# Designing a minibinder for cyclic pyranopterin monophosphate synthase

The target is cyclic pyranopterin monophosphate synthase from Bordetella pertussis.

Target sequence: MSTTPTLSHLDESGQIRMVDVGHKTDTDRVAIARGSVRMNATAYGLLTQPGQGKGEVLNTARVAAVLAAKRCAELIPLCHSLPLAFVGIDFELDEAAHSVHIRATCRTQYKTGVEMEAMTACSVAALTIYDMCKAADKGIVIEQIRLQYKAGGKSGEWRND

Starting binder: GKSGKEKYEFVKKLGNDVMRIVIEVENGKFDTDKIRKKYKKYMDPEELKLFDRVLEKLKNKKDMSEEEIEQIAYDLVEIIYDAWRKYVKRR

Modelled complex:
Amino acid sequence: MSTTPTLSHLDESGQIRMVDVGHKTDTDRVAIARGSVRMNATAYGLLTQPGQGKGEVLNTARVAAVLAAKRCAELIPLCHSLPLAFVGIDFELDEAAHSVHIRATCRTQYKTGVEMEAMTACSVAALTIYDMCKAADKGIVIEQIRLQYKAGGKSGEWRND
Amino acid sequence: GKSGKEKYEFVKKLGNDVMRIVIEVENGKFDTDKIRKKYKKYMDPEELKLFDRVLEKLKNKKDMSEEEIEQIAYDLVEIIYDAWRKYVKRR
């Protein structure tokens, strides 16, 4: 009866055993979503300008995406709440394409995957960048929001090549 | 009013606070009382209790990585944002 490997929690006492999947070891689940926001040179220049514009847009988008990932069950009708152990939002500035490339990474130790959390975070980051830059470019395009990678659980690894 | 603009400004402020929290915790200069005073007015007693528990994690620094500090900051931001949204709805 060794079902208390971790810190917080499960069953210490003798008898209340979870007969559902509670004794099943949570597995590390990771998902990575990607997307891009393509804009004109004017909007890109304002986004990347030193000072307020550069830090403000990306910092705002990052927090909005984190909040969205944590509230994914409230936004996506088929999602259920799960604990997120990690949310990471990374941006890559692509000067040649006047684009911001987004990578949203979510991890949990749980019995279900986190691909919808990553997809939602990526989508909200992209929408936030769009909203903050649209005065300079009405033609901003959000492109190719997709799941890039997932791992954990019964299926193991999957990649979008 | 313009609840969308108010929400935008609030989320922008939270973005700045995440940056400040990470830097100040890493430098041993984070003041939990200051951030608590800034946001407690939005919180009911149960929300404040949860907020204080998460804040306590930042006081017990044990060579936390930047990534670990950032995740705690996001937990704080989630509590703050949820409390603020309820507070604004009741005005």

All structures and binding effects here are computed, and none has been tested experimentally.

Mutant 1. The starting binder is our first reference. Its Val77 rests against target Leu67, while its Lys7 has no stable partner on the target. Is binding impaired by K7E with V77I? Prediction: yes, so the reference stays. The larger Ile77 reaches target Val63 as well as Leu67, and Glu7 remains unengaged. These contacts do not explain the decline.

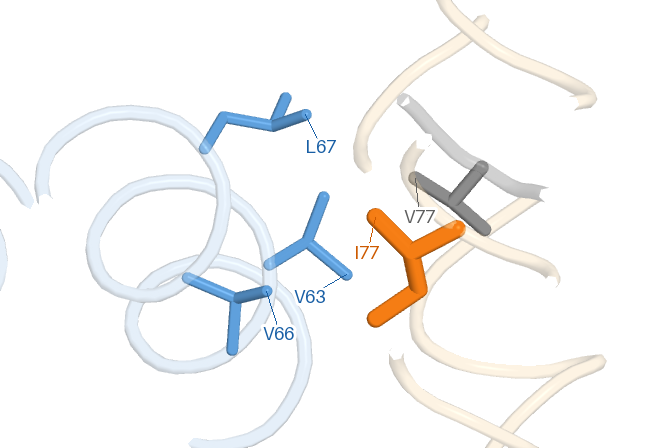
V77I near target Val63, Val66 and Leu67, with the old side chain gray, the new one orange and target residues blue. Here and below, any dashes link polar atoms that lie close in one sampled model; the description keeps to bonds found in a majority of the models.

Mutant 2. Binder Met19 touches target Asn59, Tyr81 touches target Leu67, and Gln71 meets target Phe86 while hydrogen bonding to the target's Val87 backbone. Is the combination of M19Y, Q71W and Y81Q enhancing, neutral or detrimental? Prediction: strongly detrimental. The binder can no longer be placed reliably. Two bulky new rings may crowd the interface while a useful one is lost at position 81.

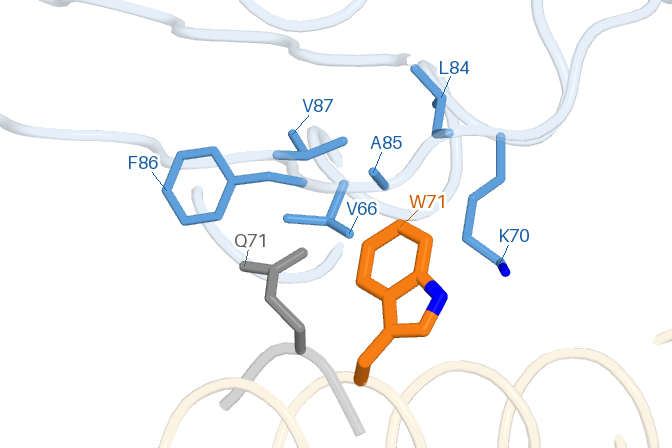
Q71W near target Val66, Lys70 and Leu84 through Val87.

Mutant 3. Of binder Ser3, Ile21, Ala73 and Val77, only the last steadily touches the target, at Leu67. Would a mutant with S3G, I21T, A73L and V77I outcompete the reference? Prediction: plausibly yes, and it becomes the reference. The binder shifts, setting Leu73 against target Arg62 and Ile77 against target Arg62, Val63 and Val66. Binder Asn16 gains a hydrogen bond to target Asn59, though Asp75 loses its salt bridge to target Lys70. Larger nonpolar side chains may fit the target helix better, but no single change can take the credit.

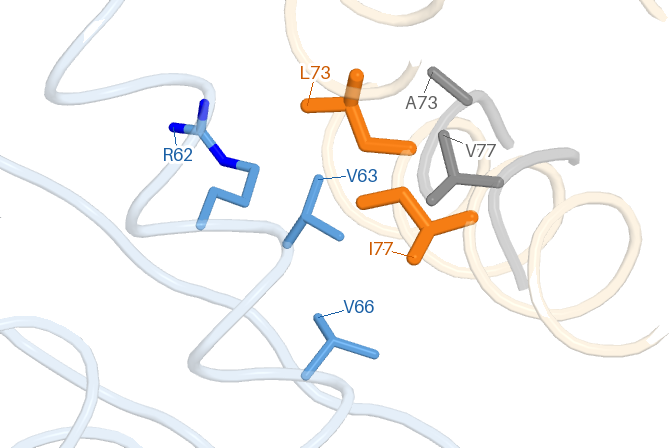
V77I and A73L near target Arg62, Val63 and Val66, with the old binder overlaid on the new pose.

Mutant 4. Binder Lys12, Glu67 and Glu70 form salt bridges with target Glu56, Arg107 and Arg62, respectively. Glu70 also touches target Phe86, and Arg85 sits near the like charge of target Arg71. Are K12V, E67Y, E70I and R85W likely to make the binder stickier? Prediction: no, likely far less sticky. In a shifted pose, Val12 still meets target Glu56, Tyr67 only grazes target Phe86, and Ile70 and Trp85 find no partners. Losing the charge pairs probably outweighs any relief from repulsion.

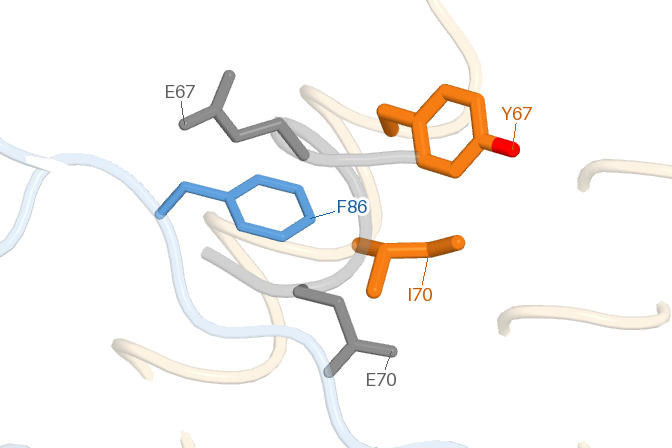
E70I and E67Y near target Phe86, with the old binder overlaid on the new pose.

Mutant 5. Binder Lys7 brushes target Leu67, Thr21 has no partner, and Leu73 and Ile77 together cover target Arg62, Val63 and Val66. How do K7E, T21I, L73A and I77V alter recognition of the target? Prediction: it is about unchanged, and the reference stays. The binder shifts, Val77 returns to target Leu67, and the other changed residues make no lasting contact. New packing elsewhere, including binder Val11 on target Ala64, may compensate, so the larger residues at 73 and 77 do not appear essential.

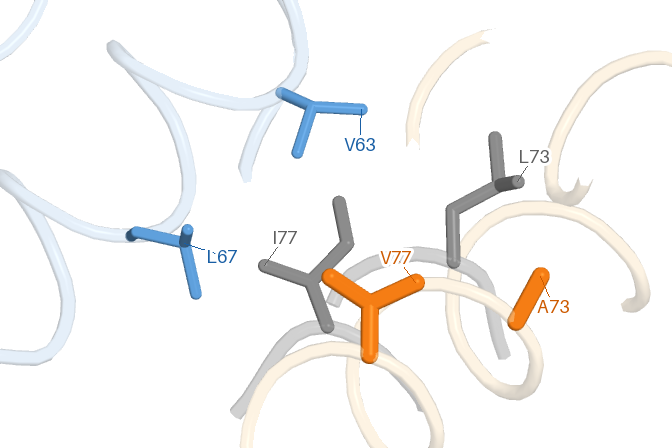
I77V and L73A near target Val63 and Leu67, with the old binder overlaid on the new pose.

Mutant 6. Binder Lys7 skims target Leu67, while Lys37 and Met64 are outside the interface. What is the expected affinity change for K7E, K37E and M64L? Prediction: a decrease. None of the new residues engages the target. Binder Leu73 leaves target Arg62, and Tyr74 trades its hydrogen bond with the target's Leu84 backbone for one with target Arg62. The effect seems indirect, and its cause is unclear.

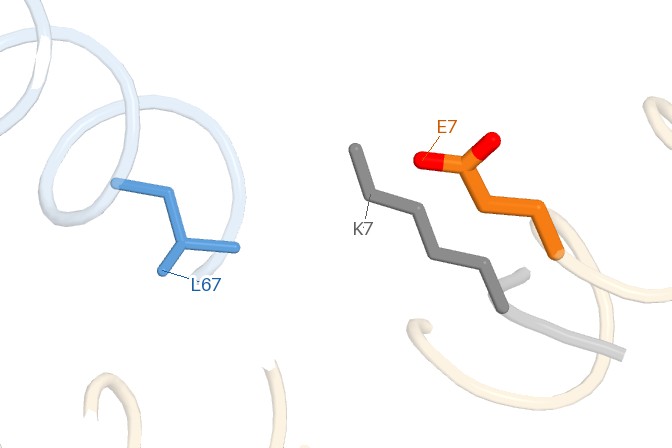
K7E near target Leu67.

Mutant 7. Binder Tyr8, Val11 and Leu73 lean on target Met132, Val63 and Arg62, respectively, and Glu78 forms a salt bridge with target Lys70. Do Y8I, V11N, L73D and E78R impair binding? Prediction: yes, severely. No dependable binding pose emerges. Polar groups at 11 and 73 probably spoil packing, and Arg78 would put a positive charge near the target lysine.

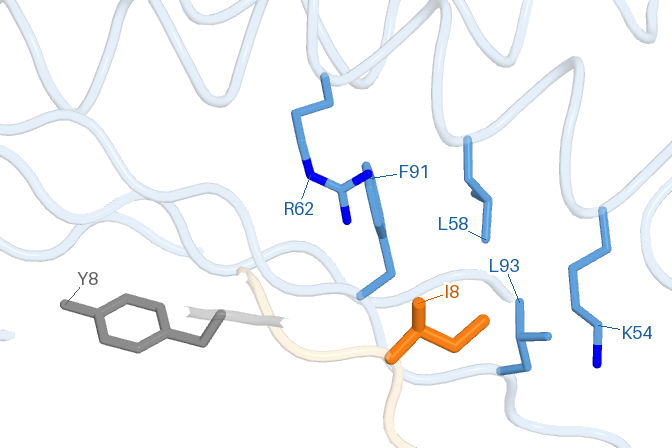
Y8I with target Lys54, Leu58, Arg62, Phe91 and Leu93, the old binder overlaid on the new pose.

Mutant 8. Binder Asn16 hydrogen bonds to target Asn59, Ile77 nestles among target Arg62, Val63 and Val66, and Glu78 pairs with target Lys70. Binder Lys57 has no partner. Would N16D, K57V, I77Y and E78D together be enhancing, neutral or detrimental? Prediction: highly detrimental. The binder's placement becomes uncertain. Tyrosine may be too large for position 77, and the shorter Asp78 may struggle to reach the lysine.

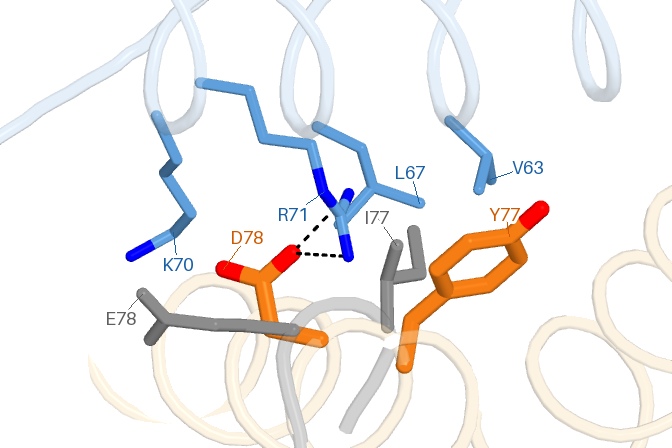
I77Y and E78D with target Val63, Leu67, Lys70 and Arg71, the old binder overlaid on the new pose.

Mutant 9. Binder Lys7 still only brushes target Leu67, and Glu47 and Ile69 do not engage the target. Would a mutant carrying K7E, E47D and I69L outcompete the reference? Prediction: plausibly it would, and all three changes carry forward. Glu7 now forms a salt bridge with target Arg71, which also gains a hydrogen bond with binder Tyr81. Asp47 and Leu69 stay out of contact. The charge pair is an attractive explanation, but it never formed in earlier K7E mutants, so the accompanying changes may help position it.

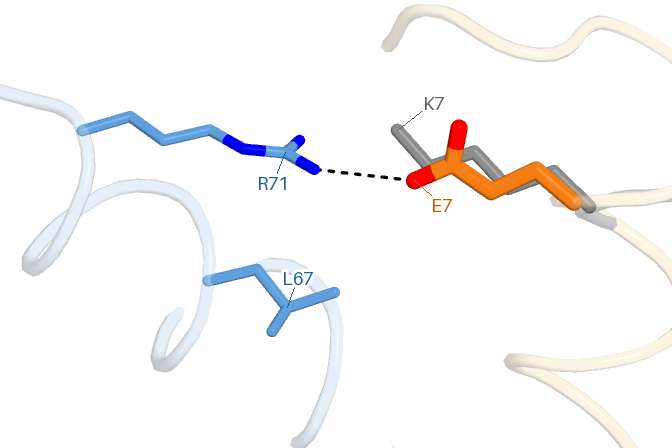
K7E near target Leu67 and Arg71.

Mutant 10. Lys37, in the binder's second helix, and Met64, in a binder loop, have no target partners. Are K37E and M64L likely to make the new reference stickier? Prediction: no, likely about unchanged, so neither is kept. Both positions remain outside the interface. Binder Tyr8 loses its contact with target Met132 at no evident cost.

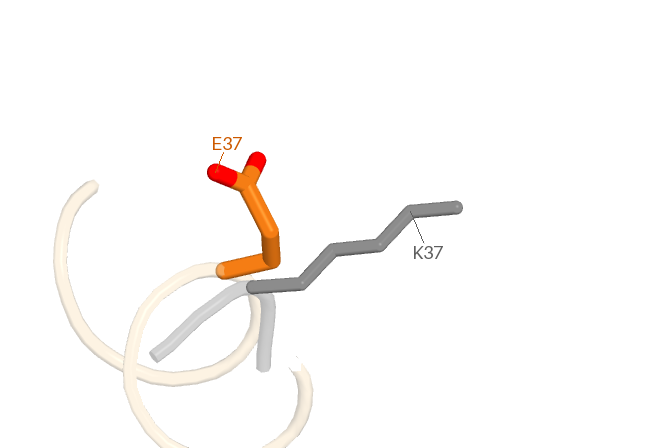
K37E, with no target residue close enough to draw.

Mutant 11. Val22, in the binder's first helix, makes no lasting contact with the target, and neither does Lys37. How do V22I and K37E alter recognition? Prediction: it worsens sharply. The model finds no convincing arrangement for the complex. The contacts offer no explanation for so large an effect.

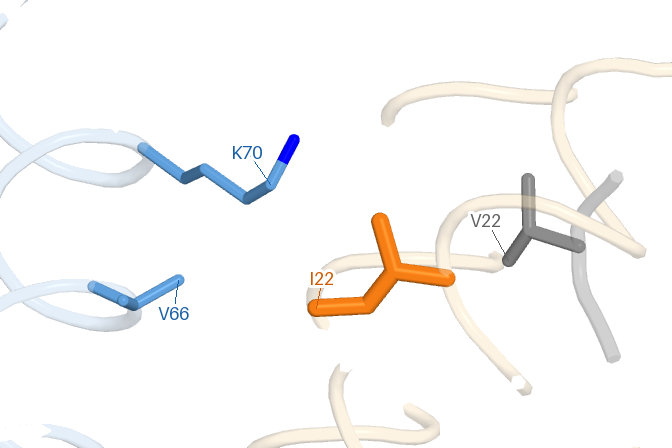
V22I with target Val66 and Lys70, the old binder overlaid on the new pose.

Mutant 12. Binder Glu7 pairs with target Arg71, Lys12 touches target Glu56, and Met19 lies against target Asn59 and Arg62. What affinity change is expected from E7Q, K12N and M19Y? Prediction: a large decrease. The binding pose is no longer well defined. Neutral Gln7 cannot keep the salt bridge, and a rigid tyrosine may fit poorly where methionine can bend. Both M19Y mutants so far fare badly, though neither tests it alone.

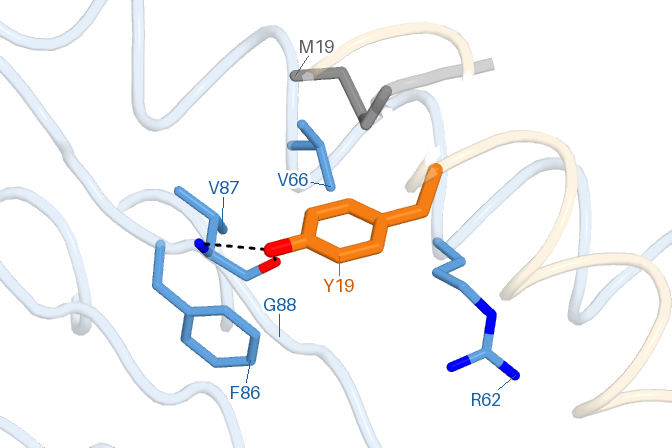
M19Y with target Arg62, Val66, Phe86, Val87 and Gly88, the old binder overlaid on the new pose.

Mutant 13. Binder Lys37 and Lys38 both sit away from the target. Is binding impaired by K37E and K38Q? Prediction: no, it is roughly preserved, and the reference stays. Neither new side chain reaches the target, and contacts elsewhere are both gained and lost. Distance from the interface probably makes the altered charge tolerable here, though K37E also appears in poorer combinations.

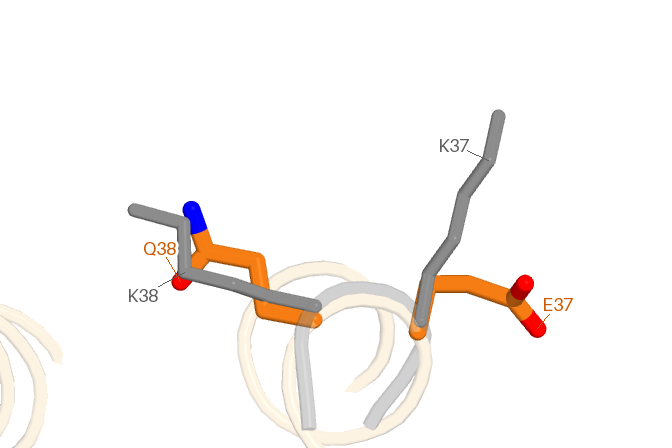
K37E and K38Q, with no target residue close enough to draw.

Mutant 14. Binder Tyr74 lies among target Val66, Ala85, Phe86 and Val87, while Gln71 touches target Phe86 and hydrogen bonds to the target's Ala85 backbone. Binder Tyr8 meets target Met132, and Asp82 pairs with target Lys70. Are Y8W, Q71N, Y74W and D82W together enhancing, neutral or detrimental? Prediction: very detrimental. No trustworthy pose remains. The tryptophans may overfill their sites, Trp82 cannot form a salt bridge, and Asn71 may fall short of the backbone.

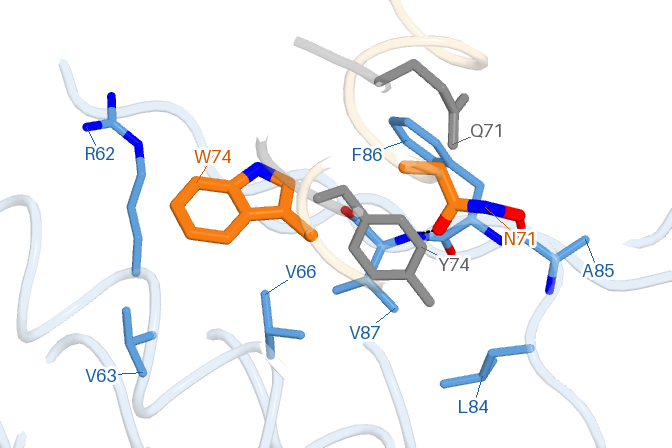
Y74W and Q71N near target Arg62, Val63, Val66 and Leu84 through Val87.

Mutant 15. Neither Val22 nor Met64 of the binder steadily touches the target. Would a mutant with V22I and M64L outcompete the reference? Prediction: plausibly yes, and both changes are kept. Neither new residue engages the target, so contacts do not explain the gain. A subtle adjustment within the binder is possible. Since V22I fares so poorly alongside K37E, its effect seems to depend on context.

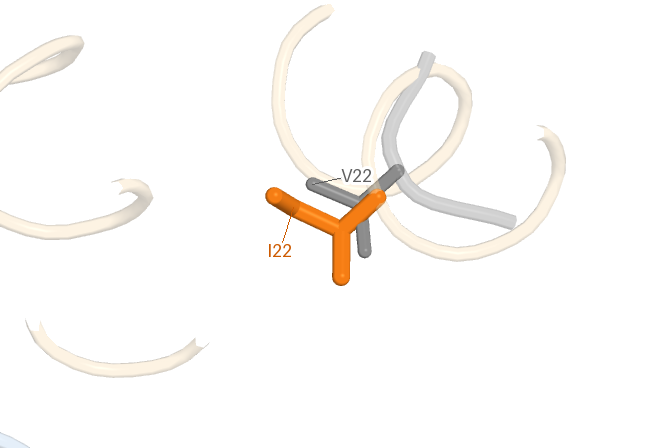
V22I, with no target residue close enough to draw.

Mutant 15 is the best design overall, with a confidently modeled interface and far better predicted binding than the start. It carries S3G, K7E, I21T, V22I, E47D, M64L, I69L, A73L and V77I.

Final binder: GKGGKEEYEFVKKLGNDVMRTIIEVENGKFDTDKIRKKYKKYMDPEDLKLFDRVLEKLKNKKDLSEEELEQILYDLIEIIYDAWRKYVKRR

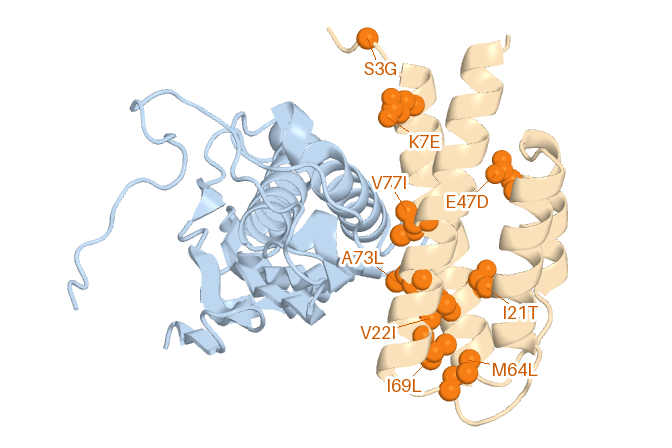
The final complex, with the target pale blue, the binder pale orange and side chains that differ from the start as orange spheres.

The predictions favor a binder whose first and fourth helices cover the target's nonpolar Val63, Val66 and Leu67. Aliphatic binder residues Val11, Leu14 and Ile77 share this job with Tyr74 and Tyr81, although valine can serve at 77. Nearby, flexible Met19 and Leu73 lie along target Arg62, and Tyr8 meets target Met132. Binder Tyr74 and Gln71 also hold the target strand around Phe86, one through aromatic packing and the other with a backbone hydrogen bond.

Around that core, the predictions favor complementary polar groups: acidic binder residues at 78 and 82 for target Lys70, a suitably positioned Glu7 for target Arg71, and Asn16 for hydrogen bonds to target Glu56 and Asn59. They disfavor combinations that remove salt bridges, make packing positions polar, or put bulkier rings at binder positions 19, 71, 74 and 77. Changes outside the interface can matter too, and are best judged together with the changes that accompany them.